A tyrosine, with acidic residues just before it on the same helix, marks the site studied here on the Flp pilus assembly protein TadD from Parvularcula. The binder is a nanobody of 125 residues. Every structure is modelled, and each effect on binding comes from a calculation rather than an experiment.

Target sequence: MRLPFLVAAVLSPLVGSASADQSDPALGPLFEALAAPEGNAASVQSQIEDIWYRAPETGVGILFGRAIGAMNDGDTDLALVLIGHVNGLAPSFAEAWVLKGHALSRLGDNGAAALAYDQALSLEPRHYVAIARLGDLAVEAGDKRAGLDRYHDALLLNPHLDAVRERADRLRDETRAQEI

Starting nanobody: QVQLVESGGGSVQAGGSLRLSCAASGYTVTSYLNGWFRQAPGKEREGVAALSSRRGSTYYADSVKGRFTVSLDNAKNTVYLQMNSLKPEDTALYYCAAKDPQHPGGFLIELFDYWGQGTQVTVSA

Computed backbone of the complex, before any changes:
């Protein structure tokens, strides 16, 4: 299977898993392994994210792949149309709600983006990407404490998010300086 | 800590060439997904090119395919964007970015963790 950069069209289980999307029972052991302080964290994280990207049905996967392509091309309006169809056909597919959050954030509708990320989190509470993005939106809105709380929650799920830790550290320093 | 510093921007006439450089520190360019993005005035920031050394894959926006080439130099820990046959439509602020680790959804701007400050490319008719 050869896709230019977007590999979403190849969403079959790569390791013979019986499930797809965030409902795959393989995620539990993977998150346990991810939380460990040692080991091959990049490989474990890649496996989690591969499972998250598996659409529950082939037709949904094709539409999801096209939505990602539209996002990469900077055609956010087209992406939102395609995401809307994905949400309608597979409302329990958490990753499509995450993509909606990304798209709405690009358009500057941060309130709607937060709602989409929250919808994703109702389906996959362990979605450390969506949690970190909610942190970013909180910081952008001037609520540094809420942002810090979100970054810490993401780091509890995945302690290997070095960029998120760096943002949390910077935010903590800014908050401390302002309270003096 | 990760820093990305772009250089090589400037003004050039249509049909010309530029090479952008992104000097990375705090990470090894072969370990991360490296990308180039651009933003023209009044437009969304868009993906231009990306390179995953780990997966041996590259991405190019349709608008630049065949004209732009992304590459890296591991010894210098630097990522390059070679831009040939430049058009006025290529005028934009160009950013390099990095993502750790590679994400299967490819090269969504929202997933990139580290960003440079940008370098201006201006292509006159």
């Amino acid at each position: 299977m050869r896709l230019p950069f977007l590999v979403a069209a190849v969403l079959s289980p790569l390791v013979g898993s019986a499930s797809a999307d965030q409902s795959d029972p393989a995620l539990g052991p993977l998150f346990e392994a991810l939380a460990a302080p040692e080991g091959n964290a990049a490989s474990v994280q890649s496996q989690i994210e591969d499972i998250w990207y598996r659409a529950p049905e082939t037709g949904v996967g094709i539409l999801f792949g096209r939505a990602i392509g539209a996002m990469n091309d900077g055609d956010t309006d087209l992406a939102l149309v395609l995401i809307g169809h994905v949400n309608g056909l597979a409302p329990s597919f958490a990753e499509a709600w995450v993509l909606k959050g990304h798209a709405l954030s690009r358009l500057g509708d941060n309130g709607a983006a937060a709602l989409a990320y929250d919808q994703a989190l109702s389906l996959e509470p362990r979605h450390y990407v969506a949690i970190a993005r909610l942190g970013d939106l909180a910081v952008e809105a001037g609520d540094k404490r809420a942002g810090l709380d979100r970054y810490h929650d993401a780091l509890l799920l995945n302690p290997h998010l070095d960029a998120v830790r760096e943002r949390a550290d910077r935010l903590r320093d800014e908050t401390r300086a302002q309270e003096i | 800590q990760v820093q990305l510093v772009e250089s090589g921007g400037g003004s050039v006439q249509a049909g010309g060439s530029l090479r952008l450089s992104c000097a990375a520190s705090g990470y090894t360019v072969t370990s991360y997904l490296n990308g180039w993005f651009r933003q023209a005035p009044g437009k969304e920031r868009e993906g231009v090119a990306a390179l995953s050394s780990r997966r041996g894959s590259t991405y190019y926006a349709d608008s630049v395919k065949g004209r732009f080439t992304v590459s890296l130099d591991n010894a210098k820990n630097t990522v390059y964007l070679q831009m040939n046959s430049l058009k006025p439509e290529d005028t934009a602020l160009y950013y390099c970015a990095a993502k750790d680790p590679q994400h299967p959804g490819g090269f969504l701007i929202e997933l990139f963790d580290y960003w440079g400050q940008g370098t201006q490319v201006t292509v006159s008719a």

Numbering is sequential along each chain, not an antibody scheme. At the start, the nanobody's CDR3 loop spans the target's helices: His103 and Pro104 meet target Tyr53, Leu108 rests on target Met71 and Leu99, and Glu110 pairs with target Arg106. Each step edits the nanobody and is compared with the working design, the best so far.

## Step 1: positions 51 and 107

Changing leucine 51 to histidine and phenylalanine 107 to tyrosine gives a variant that underperforms badly in silico and is dropped. Leu51, in CDR2, has no stable target contact, and Phe107 only grazes target Asn72. The variant cannot be placed reliably, and these sparse contacts do not explain why.

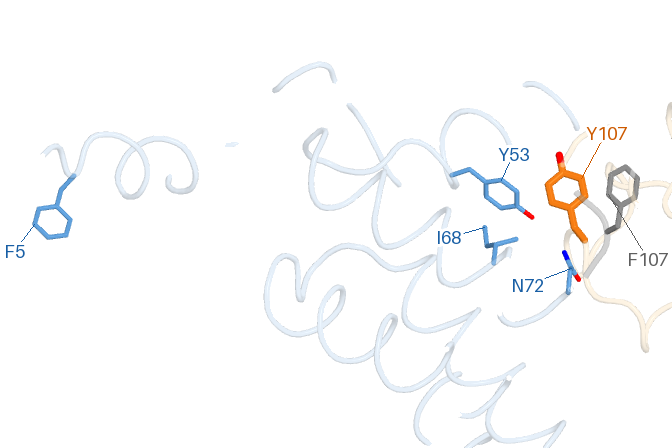
Phenylalanine 107 to tyrosine near target Tyr53, Ile68 and Asn72, with the old side chain gray, the new one orange and target residues blue. Throughout, dashed lines are the polar contacts of just the one model drawn; the discussion ignores those that don't recur across predictions.

## Step 2: positions 59 and 108

With tyrosine 59 to valine and leucine 108 to lysine, the nanobody is predicted to bind far worse, so neither edit stays. No dependable complex emerges. Tyr59, in CDR2, merely brushes target Asn72, whereas Leu108 covers target Met71 and Leu99, a greasy patch that probably resists a charge.

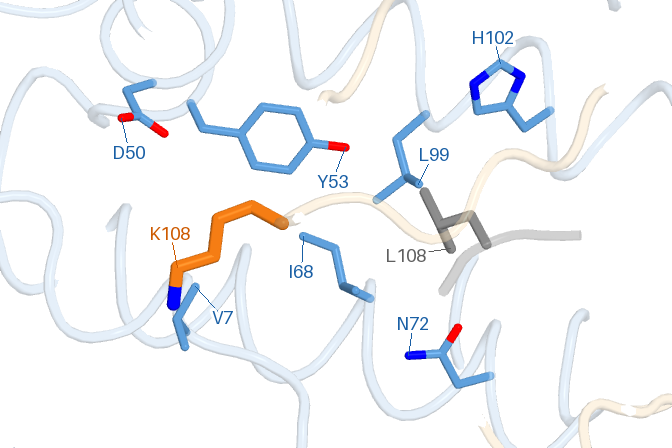
Leucine 108 to lysine, overlaid on the earlier pose, near target Ile68, Leu99 and His102.

## Step 3: positions 104 and 108

Proline 104 to valine with leucine 108 to glutamate underperforms heavily in silico and is discarded. Pro104 lies against target Glu49, Asp50 and Tyr53, and the variant's placement is uncertain. Both charges at 108 now accompany failure, suggesting a need for hydrophobicity, though losing proline's rigidity may also matter.

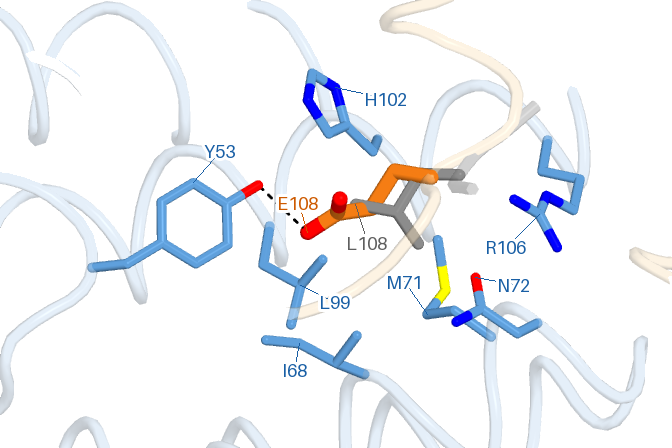
Leucine 108 to glutamate among target Met71, Leu99 and His102.

## Step 4: positions 107 and 110

The edits phenylalanine 107 to leucine and glutamate 110 to aspartate are predicted to bind much worse and are rejected. Besides its salt bridge to target Arg106, Glu110 contacts target His102 and Arg133. Aspartate keeps the charge with less reach, a possible reason that no convincing complex forms.

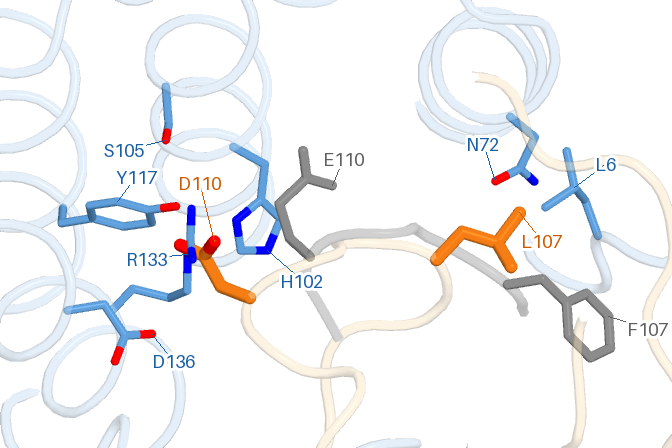
Glutamate 110 to aspartate and phenylalanine 107 to leucine, overlaid on the earlier pose, near target Asn72, His102 and Arg133.

## Step 5: positions 58 and 110

Threonine 58 to leucine plus glutamate 110 to glutamine underperforms sharply in silico, leaving the working design unchanged. Thr58, in CDR2, makes no lasting target contact. Glutamine retains glutamate's length but cannot form its salt bridge, which may be why the modelled complex becomes unreliable.

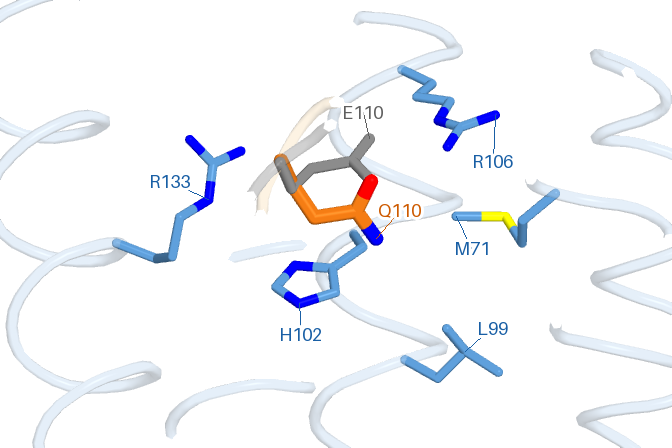
Glutamate 110 to glutamine beside target His102, Arg106 and Arg133.

## Step 6: positions 101 and 107

Combining proline 101 to threonine with phenylalanine 107 to methionine outperforms the start in silico and becomes the working design. Thr101 keeps proline's contact with target Gln45 but loses Ala42. Met107 makes a backbone hydrogen bond to target Asn72, and framework Glu44 settles against target Gly74. More flexible residues may let the loop seat better, but neither edit is isolated.

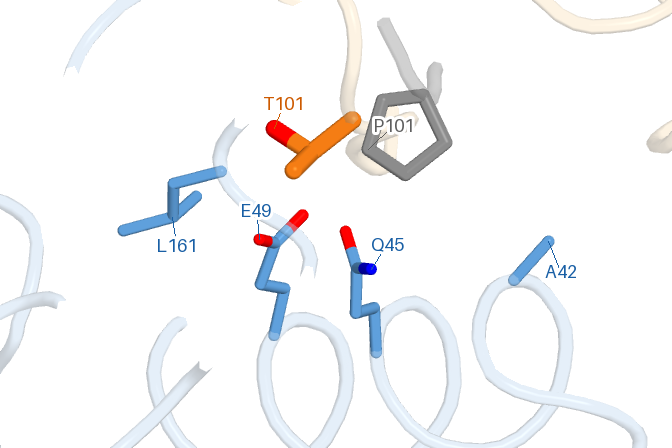
Proline 101 to threonine near target Ala42, Gln45 and Glu49.

## Step 7: positions 55 and 110

A variant with arginine 55 to tyrosine and glutamate 110 to aspartate is predicted to bind far worse and is set aside. In CDR2, position 55 trades a salt bridge with target Asp50 for a hydrogen bond to target Ser46. Asp110 still pairs with target Arg106 but loses His102 and Arg133, while the nanobody's Leu108 shifts from target Met71 to Ile68. Either edit could be responsible.

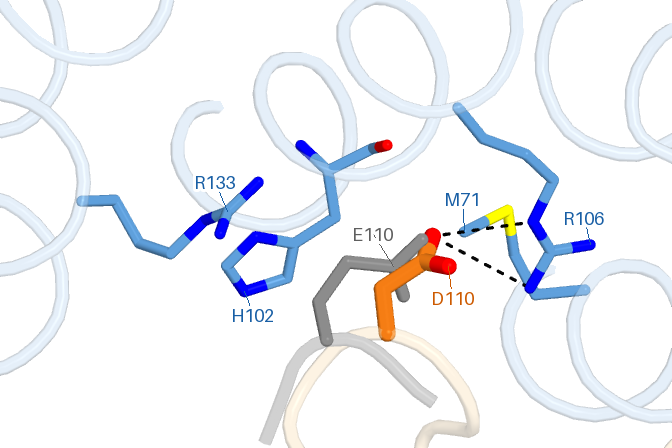
Glutamate 110 to aspartate near target His102, Arg106 and Arg133.

## Step 8: positions 110 and 111

Glutamate 110 to phenylalanine, alongside leucine 111 to glycine, underperforms severely in silico and is not kept. The variant finds no trustworthy position. A hydrophobic ring cannot replace the charge pairing at 110, and glycine may loosen the loop, although Leu111 only skims target Tyr53, His102 and Val129.

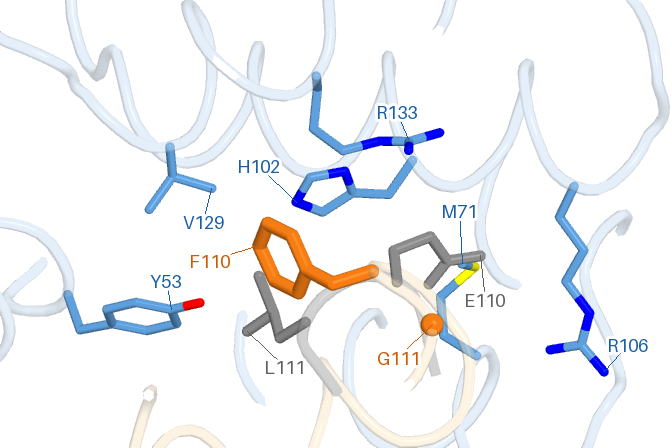
Glutamate 110 to phenylalanine and leucine 111 to glycine near target Tyr53, His102, Arg106 and Val129.

## Step 9: positions 105 and 106

After glycine 105 to arginine and glycine 106 to tyrosine, the nanobody is predicted to bind better, and both edits carry forward. The glycines hardly reach target Asn72. Arg105 now makes a backbone hydrogen bond to it, and Tyr106 lies against target Tyr53 and Ile68 as the nanobody's Pro104 leaves Tyr53. Covering this hydrophobic surface and stiffening the loop may both contribute.

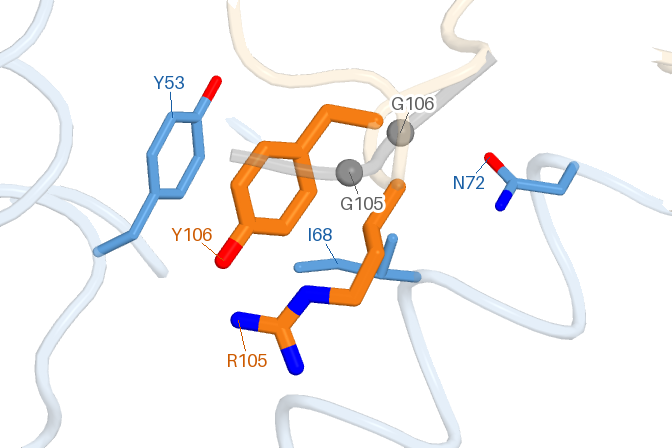
Glycine 105 to arginine and glycine 106 to tyrosine beside target Tyr53, Ile68 and Asn72.

## Step 10: positions 54 and 106

Arginine 54 to threonine with tyrosine 106 to valine performs about the same in silico, so the working design stands. In CDR2, Thr54 gives up a hydrogen bond to target Asn40, keeps Ala42 and adds Ser43. Val106 still contacts target Tyr53 and Ile68, suggesting that a ring is not essential there.

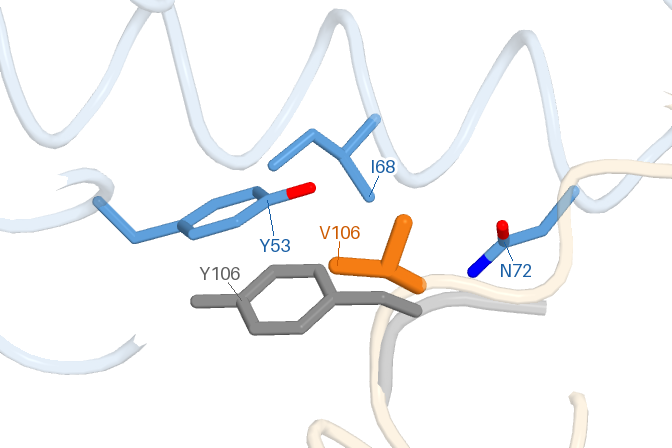
Tyrosine 106 to valine near target Tyr53, Ile68 and Asn72.

## Step 11: positions 103 and 111

Pairing histidine 103 to arginine with leucine 111 to valine is predicted to bind much worse, and the pair is abandoned. His103 donates or accepts a hydrogen bond at target Asp50, an acid that might seem to suit arginine, yet the variant has no reliable placement. Arginine's length or the smaller residue at 111 could be the cause.

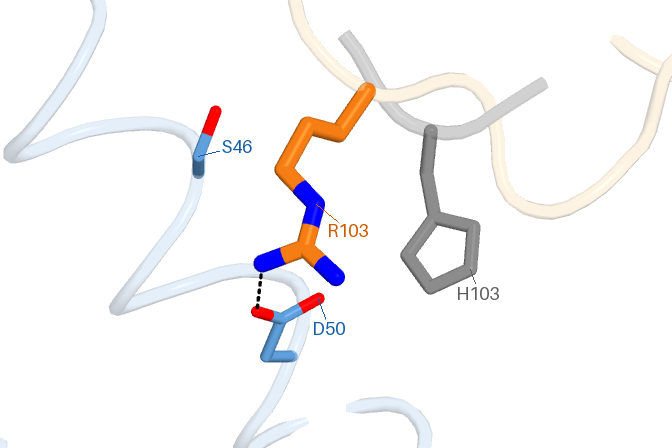
Histidine 103 to arginine near target Ser46 and Asp50.

## Step 12: positions 105 and 110

Reverting arginine 105 to glycine while changing glutamate 110 to aspartate underperforms by a wide margin in silico, and both edits are dropped. The backbone bond from 105 to target Asn72 disappears. Asp110 retains target His102 and the Arg106 salt bridge but loses Arg133, so keeping that bridge is apparently not enough.

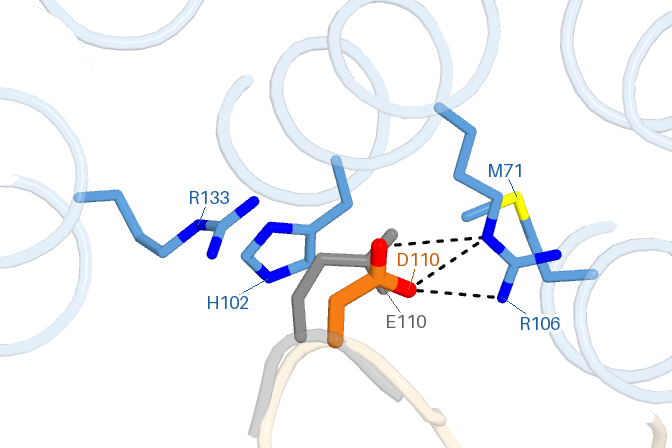
Glutamate 110 to aspartate among target Met71, His102, Arg106 and Arg133.

## Step 13: positions 106 and 114

With tyrosine 106 to phenylalanine and tyrosine 114 to valine, the design is predicted to bind far worse and is rejected. Phe106 preserves the contacts with target Tyr53 and Ile68. Val114, at the end of CDR3, loses both target Ala163 and a hydrogen bond to Glu166, making it the likelier cause.

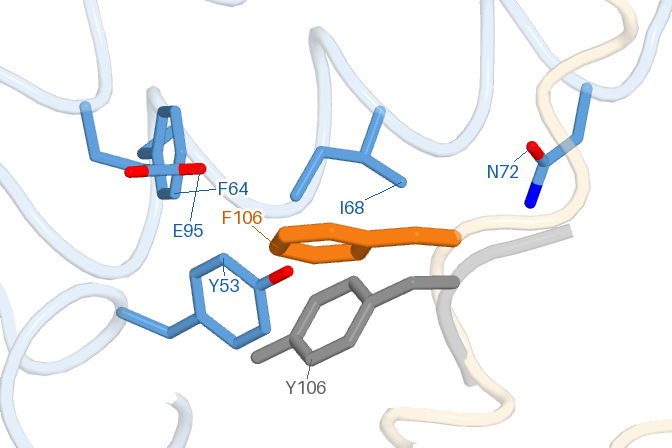
Tyrosine 106 to phenylalanine near target Tyr53, Phe64 and Ile68.

## Step 14: positions 32 and 103

Tyrosine 32 to leucine together with histidine 103 to asparagine outperforms the working design in silico and replaces it. In CDR1, position 32 loses a faint contact with target Asp162, and Asn103 gives up the hydrogen bond to target Asp50. The nanobody's Gln102 gains packing and a backbone bond with target Ser46, but Arg55 and Tyr114 lose hydrogen bonds. These contacts do not clearly explain the gain.

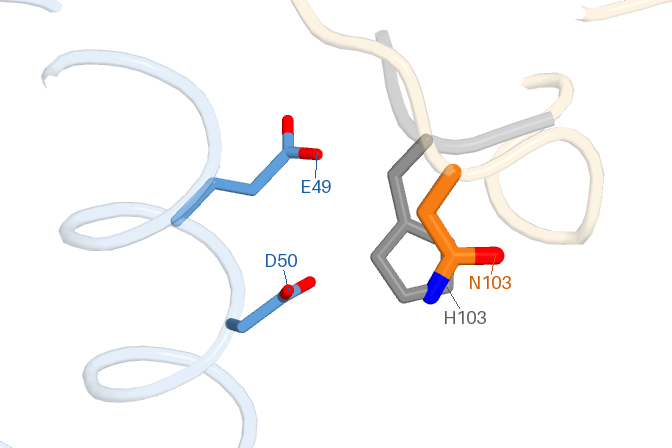
Histidine 103 to asparagine beside target Glu49 and Asp50.

## Step 15: positions 100 and 110

The combination of aspartate 100 to asparagine and glutamate 110 to serine is predicted to bind much worse and is discarded. Asn100 gains a hydrogen bond to the backbone of target His160, but short, neutral Ser110 loses target His102 and Arg106. Framework Glu44 pairs with that arginine instead, leaving target Gly74 and Thr76, which apparently does not compensate.

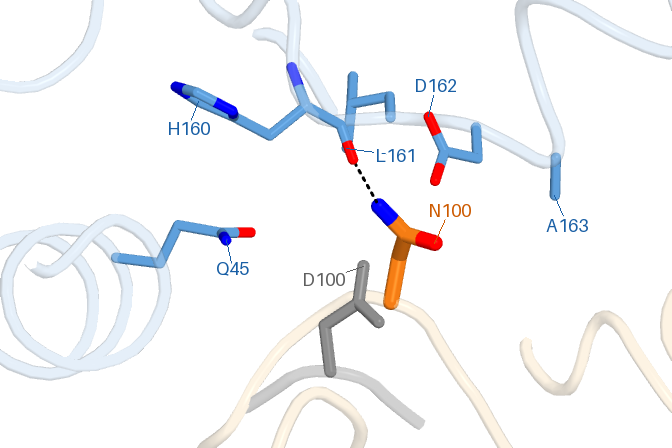
Aspartate 100 to asparagine near target Gln45, His160 and Asp162.

## Step 16: positions 54 and 111

Arginine 54 to glycine plus leucine 111 to aspartate underperforms greatly in silico, so the working design remains. Both original residues touch the target only lightly, yet nanobody Thr101, Gln102 and Tyr106 lose packing with target Gln45, Ser46 and Glu49, respectively. A charge near target Tyr53 and Val129 may disturb the loop.

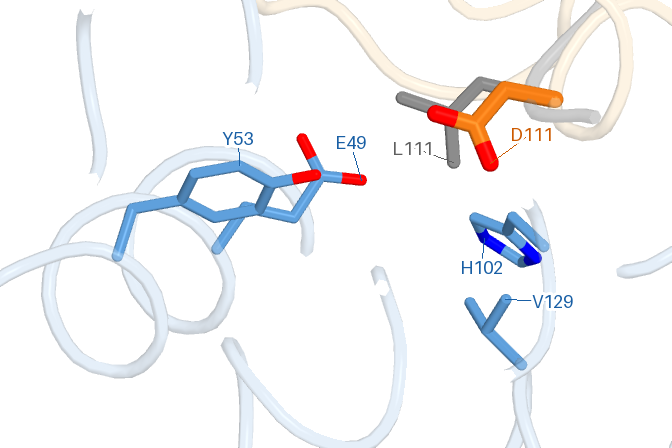
Leucine 111 to aspartate near target Glu49, Tyr53, His102 and Val129.

## The resulting design

The best design comes from step 14 and carries the edits of steps 6, 9 and 14. It is predicted to bind far better than the start, with a confidently modelled interface.

Final nanobody: QVQLVESGGGSVQAGGSLRLSCAASGYTVTSLLNGWFRQAPGKEREGVAALSSRRGSTYYADSVKGRFTVSLDNAKNTVYLQMNSLKPEDTALYYCAAKDTQNPRYMLIELFDYWGQGTQVTVSA

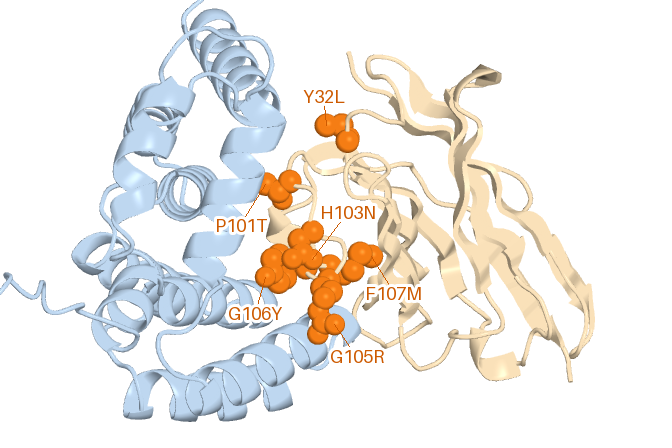
The final complex, with the target pale blue, the nanobody pale orange and side chains that differ from the start as orange spheres.

## What the target favors

Because edits come in pairs, each preference is an inference. The predictions most consistently favor glutamate at nanobody position 110, reaching target His102 and Arg106. They also favor leucine at 108 against target Met71 and Leu99, and a hydrophobic side chain at 106, such as tyrosine or valine, against target Tyr53.

Target Asn72 anchors backbone hydrogen bonds involving nanobody Gly47, Arg105 and Met107. Along the target's acidic helix, the favored nanobody offers Thr101 to Glu49, Gln102 to Ser46 and Arg55 to Asp50, with a compact polar residue at 103. At the edges, its Glu44 bonds to target Thr76, Asp113 pairs with target Arg167, and Tyr114 rests on target Ala163.

The predictions argue against shortening or neutralizing Glu110, placing a charge at 108, or trimming Tyr114. They also discourage replacing Leu111 with smaller or acidic residues, despite its slight contact with the target.